A minibinder for a NusG-like N-terminal domain

The surface this binder covers takes in several strands, their neighbouring loops and one side of a helix on the target, a NusG-like N-terminal domain-containing protein from Tannerellaceae. It mixes aromatic and aliphatic side chains with charged ones and exposed backbone. The binder has 73 residues and meets this surface with two helices. All structures and binding effects described here, however reasonable they look, are computed rather than measured.

Target sequence: MEKKELKRNADKTSWYVLYTAPRAEKQVRDRIDALGIECWLPLHRTPRVWSDRVKIVELPLFNSYLFVRCTDPELRNLIRVYGVARIVYYNGKPAVVRQKEIDAIQEFLDQASEHALCPGEEVEILCGAMKHVSGKVKKIKKNHLVLYLEQLGATVCVKLDDVARVDRLK

Starting binder sequence: QGKREKIMELAGMAFSVIGNIRELLKTRKFLLKRKREGKDSDKTNWFLRYSKRELKMQTGFLIFLINKIKEVM

Each step makes one substitution in the baseline, the best binder so far, and is compared with it.

1. What does F61R, in the binder's second helix, do to predicted binding? Result: It becomes far weaker, and the starting design remains the baseline. The binder's phenylalanine lies against target F62 and F108, whereas the arginine variant cannot be placed reliably on the target. A likely reason is the cost of burying a charge in this nonpolar patch.

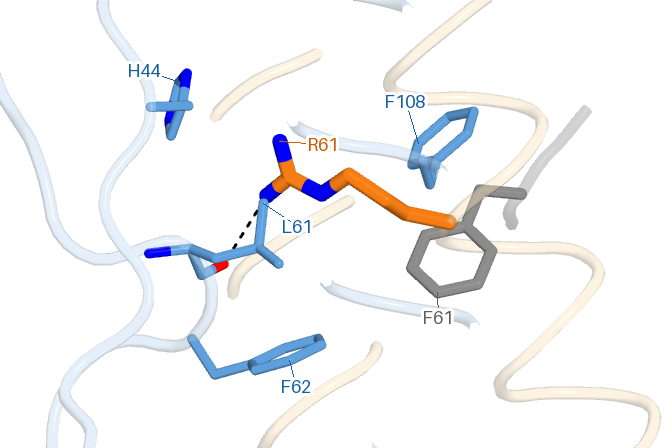
F61R beside target H44, L61, F62 and F108, with the old side chain in gray, the new one in orange and target residues in blue. These views use one predicted model apiece and draw its polar contacts as dashes; the text counts only contacts that most of the models share.

2. How does V17Y, in the first helix, compare with the baseline? Result: It scores below the baseline and is dropped. Valine only grazes target F62, while tyrosine rests on both L61 and F62. Some contacts appear elsewhere, but others go, including those of binder S16 with target F62 and binder E54 with target H44. The larger ring may be nudging its neighbours out of position.

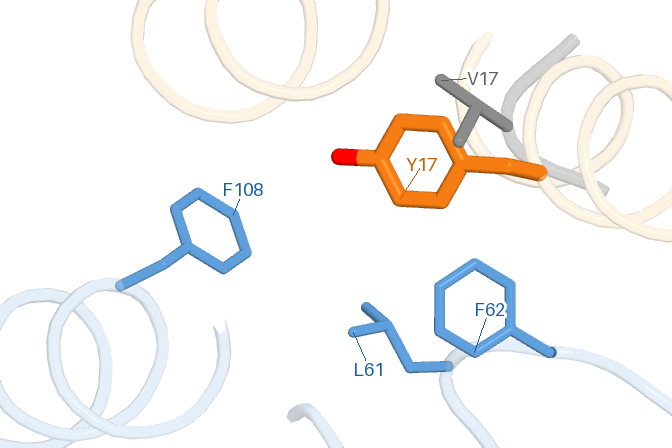
V17Y with target L61, F62 and F108.

3. What follows from S51W, which puts a large ring in place of a small polar group in the second helix? Result: Predicted binding is about the same, and the baseline stands. Tryptophan, like serine, makes only glancing contact with target P47. Contacts elsewhere are both gained and lost, and the added bulk seems to find little to engage.

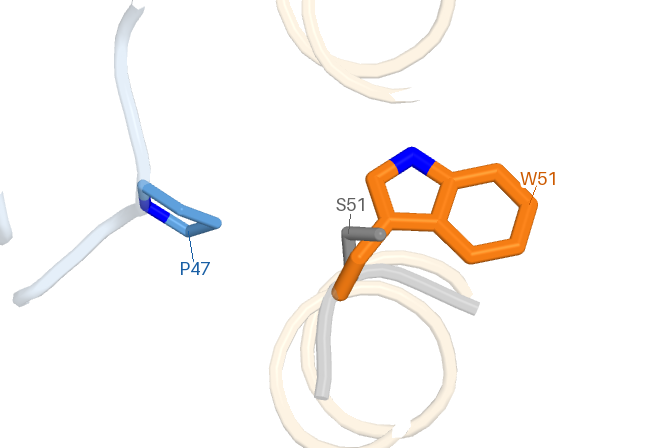
S51W with target P47.

4. How does the binder fare with N20S in its first helix? Result: It scores far below the baseline, so N20 stays. Asparagine sits against target H44 and hydrogen-bonds to the backbone of target L61. Serine merely brushes target H44 and R48, and binder R34 also loses its hydrogen bond to target D52. Serine is polar too, but probably too short to do the amide's work.

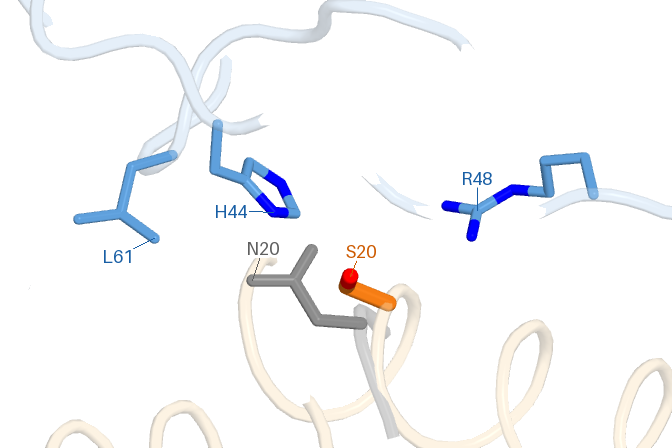
N20S with target H44, R48 and L61.

5. What is the effect of L31Q, further along the first helix? Result: Predicted binding is far weaker, and the substitution is set aside. Leucine makes a nonpolar contact with target V54, and with glutamine no dependable bound arrangement emerges. The two side chains are similar in size, which suggests that a polar amide is a poor partner for that valine.

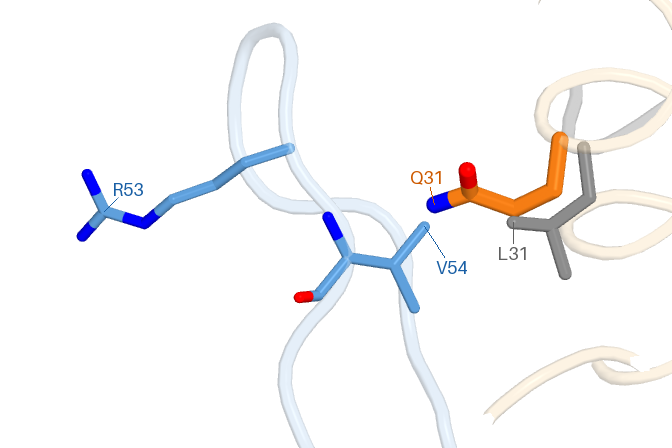
L31Q laid onto the baseline's pose, with target R53 and V54.

6. Where does L24K, also in the first helix, score relative to the baseline? Result: It falls far below, and L24 is retained. Leucine leans on target P47, while lysine instead hydrogen-bonds to target T46. Among other shifts, binder N20 no longer rests against target H44. The new hydrogen bond apparently cannot repay the loss of nonpolar packing and the cost of bringing a charge into the interface.

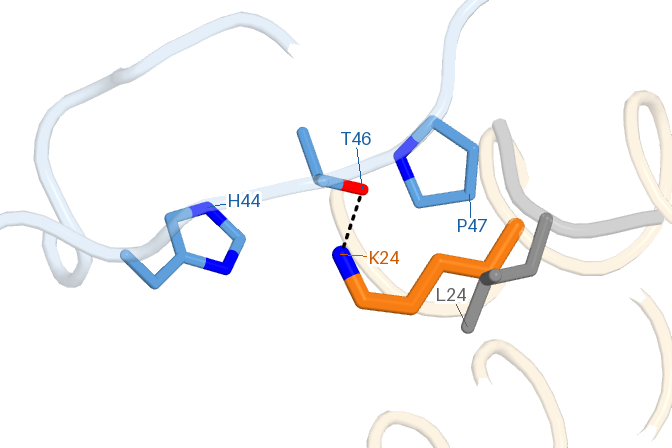
L24K with target H44, T46 and P47.

7. What happens with E23W, one position earlier? Result: Predicted binding is much weaker, leaving the baseline as it is. Glutamate lies alongside target R48, an oppositely charged neighbour. The tryptophan variant yields no trustworthy complex, so there are no new contacts to examine. Either the missing charge or the extra bulk could be responsible.

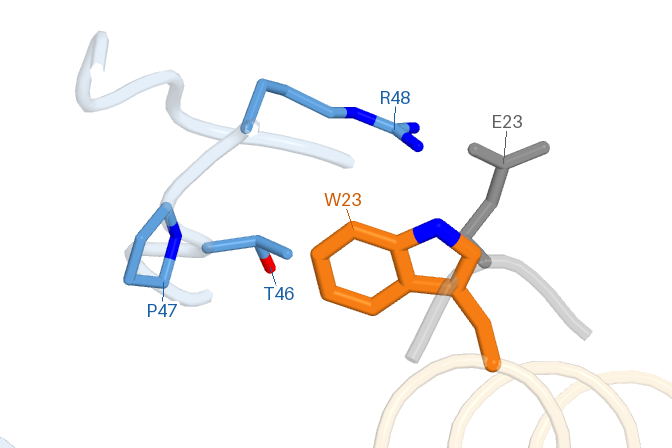
E23W with target T46, P47 and R48.

8. How does F30R, in the first helix, affect the design? Result: The variant scores far below the baseline and is discarded. The phenyl ring spreads across target V49, D52 and V54, but with arginine the binder's placement is uncertain. Although arginine could in principle pair with the aspartate, covering the two valines appears to matter more.

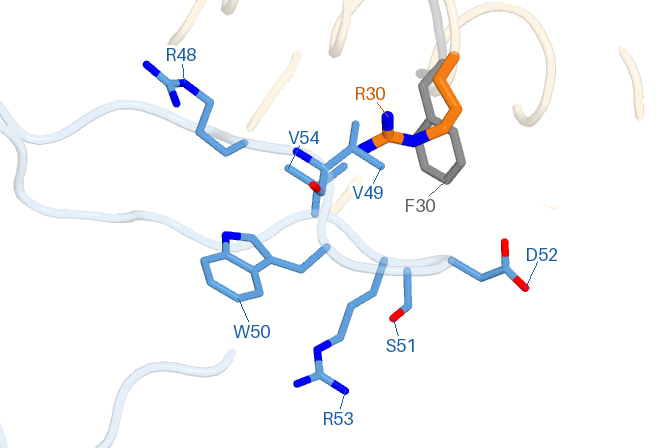
F30R laid onto the baseline's pose, with target residues R48 through V54.

9. What does L31W, a larger hydrophobic side chain at binder position 31, bring about? Result: Predicted binding is far weaker, so leucine stays. In place of leucine's defined contact with target V54, there is no reliable picture of the complex. Taken with L31Q, this suggests that the position needs both nonpolar character and a size and shape near leucine's.

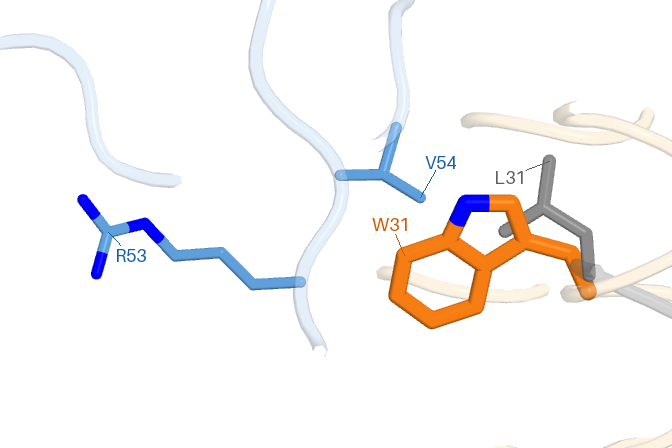
L31W laid onto the baseline's pose, with target R53 and V54.

10. What comes of K43E, a charge reversal in the second helix? Result: It scores above the baseline and is carried forward. Lysine has no lasting contact with the target, whereas glutamate settles against target P119. Binder F47 now reaches P119 too, binder D42 forms a salt bridge with target K141, and binder F64 meets target F108. With target K139 and K141 in this region, a negative charge plausibly lets the helix sit closer than a positive one does.

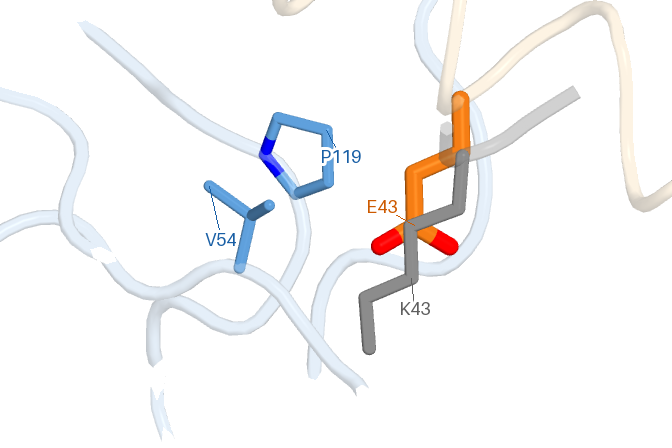
K43E with target V54 and P119.

11. With K43E in place, how does F30L compare? Result: Predicted binding is weaker, and F30 is kept. In this baseline the ring touches target V49, D52, R53 and V54, while leucine reaches only V49. Binder T27 also loses its contact with target V54. Alongside F30R, this points to a need for a broad nonpolar face, which leucine only partly supplies.

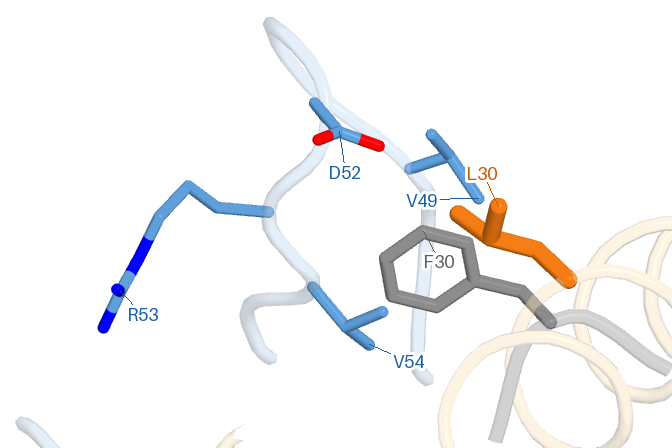
F30L with target V49, D52, R53 and V54.

12. What does F64V do, late in the second helix? Result: The variant scores below the baseline and is not kept. Phenylalanine lies against target F108, but valine finds no consistent partner. The contacts of binder F47 with target P119 and binder F61 with target L61 disappear as well. Valine is probably too short to reach the target helix from here.

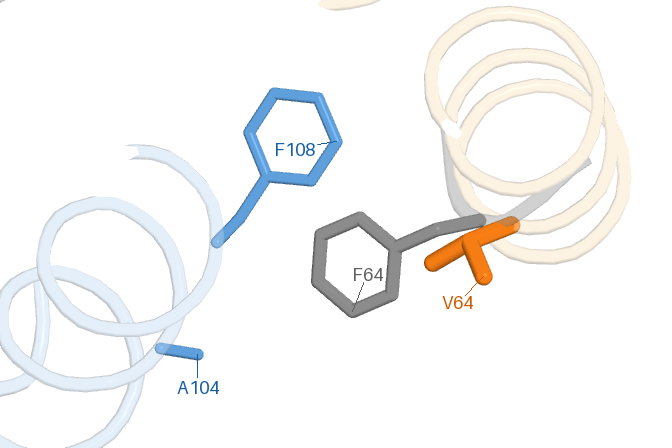
F64V with target A104 and F108.

13. How does K6Y, near the start of the first helix, change predicted binding? Result: It becomes stronger, and K6Y joins K43E in the baseline. Lysine contacts target Y90, while tyrosine covers V88, Y90 and A95. Nearby, binder E9 gains hydrogen bonds to target Y65 and a salt bridge with target R86. The ring seems to suit this largely nonpolar loop surface, and may steady the helix so that E9 can engage.

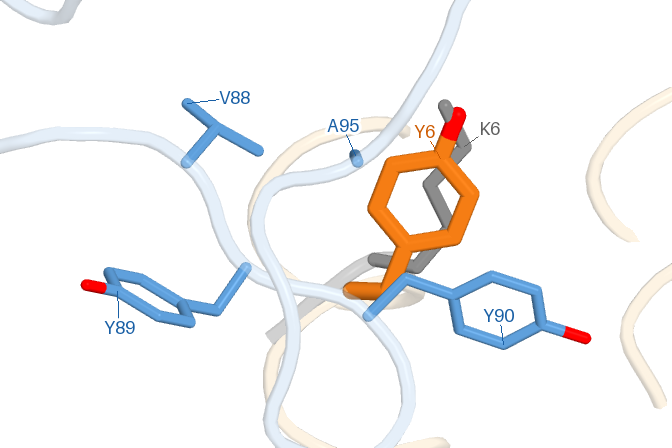
K6Y with target V88, Y89, Y90 and A95.

14. What is the outcome of F61V, in the second helix? Result: It scores above the baseline and is adopted. In the baseline for this step, binder F61 touches target L61, I105, F108 and L109. Valine fits against target L61, F62 and F108, while binder F64 gains contact with target I105 and binder K68 with target E101. A smaller side chain may let the helix seat more snugly, and unlike arginine, valine keeps the patch nonpolar.

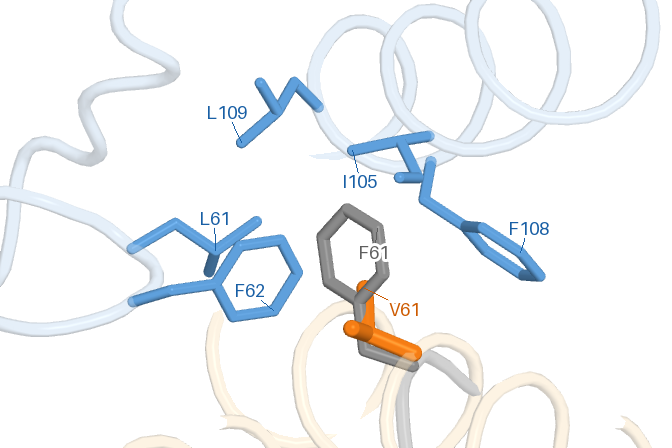
F61V with target L61, F62, I105, F108 and L109.

15. How does Q58H, a helical turn before binder V61, fare? Result: Predicted binding is essentially unchanged, and the baseline keeps Q58. Both glutamine and histidine hydrogen-bond to target H44. Histidine also rests against that residue, and binder N20 gains a hydrogen bond to it. The preserved bond may explain the tolerance, but the contacts do not show why the additions bring no gain.

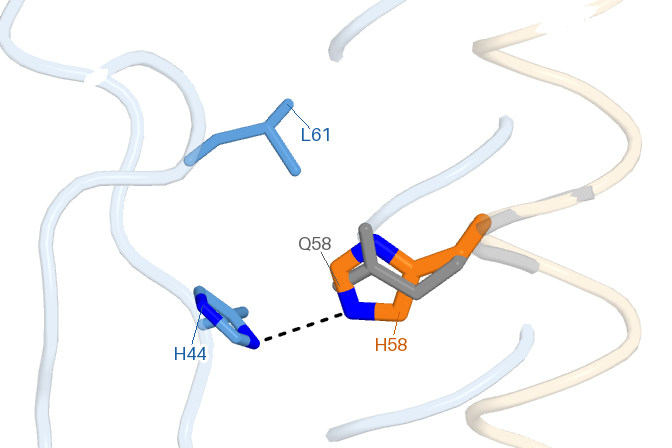
Q58H with target H44 and L61.

The best design of the series carries K6Y, K43E and F61V. It scores far above the starting design, and its interface is predicted with confidence.

Final binder sequence: QGKREYIMELAGMAFSVIGNIRELLKTRKFLLKRKREGKDSDETNWFLRYSKRELKMQTGVLIFLINKIKEVM

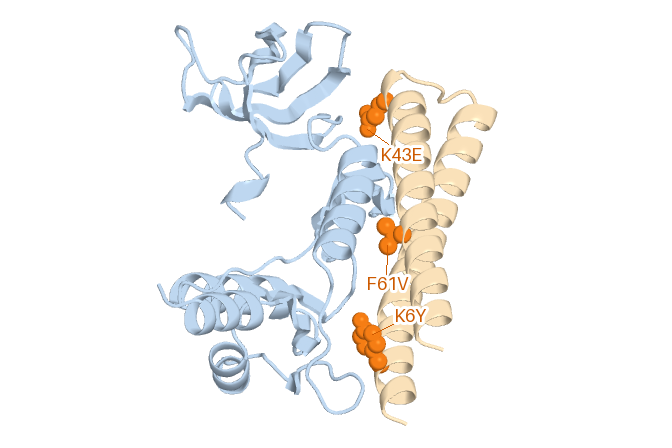
The whole final complex, with the target in pale blue, the binder in pale orange and the side chains of K6Y, K43E and F61V as orange spheres.

Along the binder's first helix, the predictions favor nonpolar side chains matched in size to their partners: tyrosine at 6 for target V88, Y90 and A95, leucine at 24 for P47, phenylalanine at 30 for V49 and V54, and leucine at 31 for V54. Between these, they favor a compact valine at 17, an asparagine at 20 that reaches the backbone of target L61, and glutamate at 23 beside target R48.

Along the second helix, they favor glutamate over lysine at 43, a small nonpolar residue at 61, and a ring at 64 large enough to reach target F108. Position 58 accepts either glutamine or histidine as a hydrogen-bond partner for target H44, and 51 accepts serine or tryptophan. Binder W46, F47 and Y50 also form part of the modelled interface, though no step tests them. The predictions argue against positive charge at binder positions 24, 30 and 61, a polar amide at 31, bulky rings at 17, 23 and 31, and smaller side chains at 20, 30 and 64.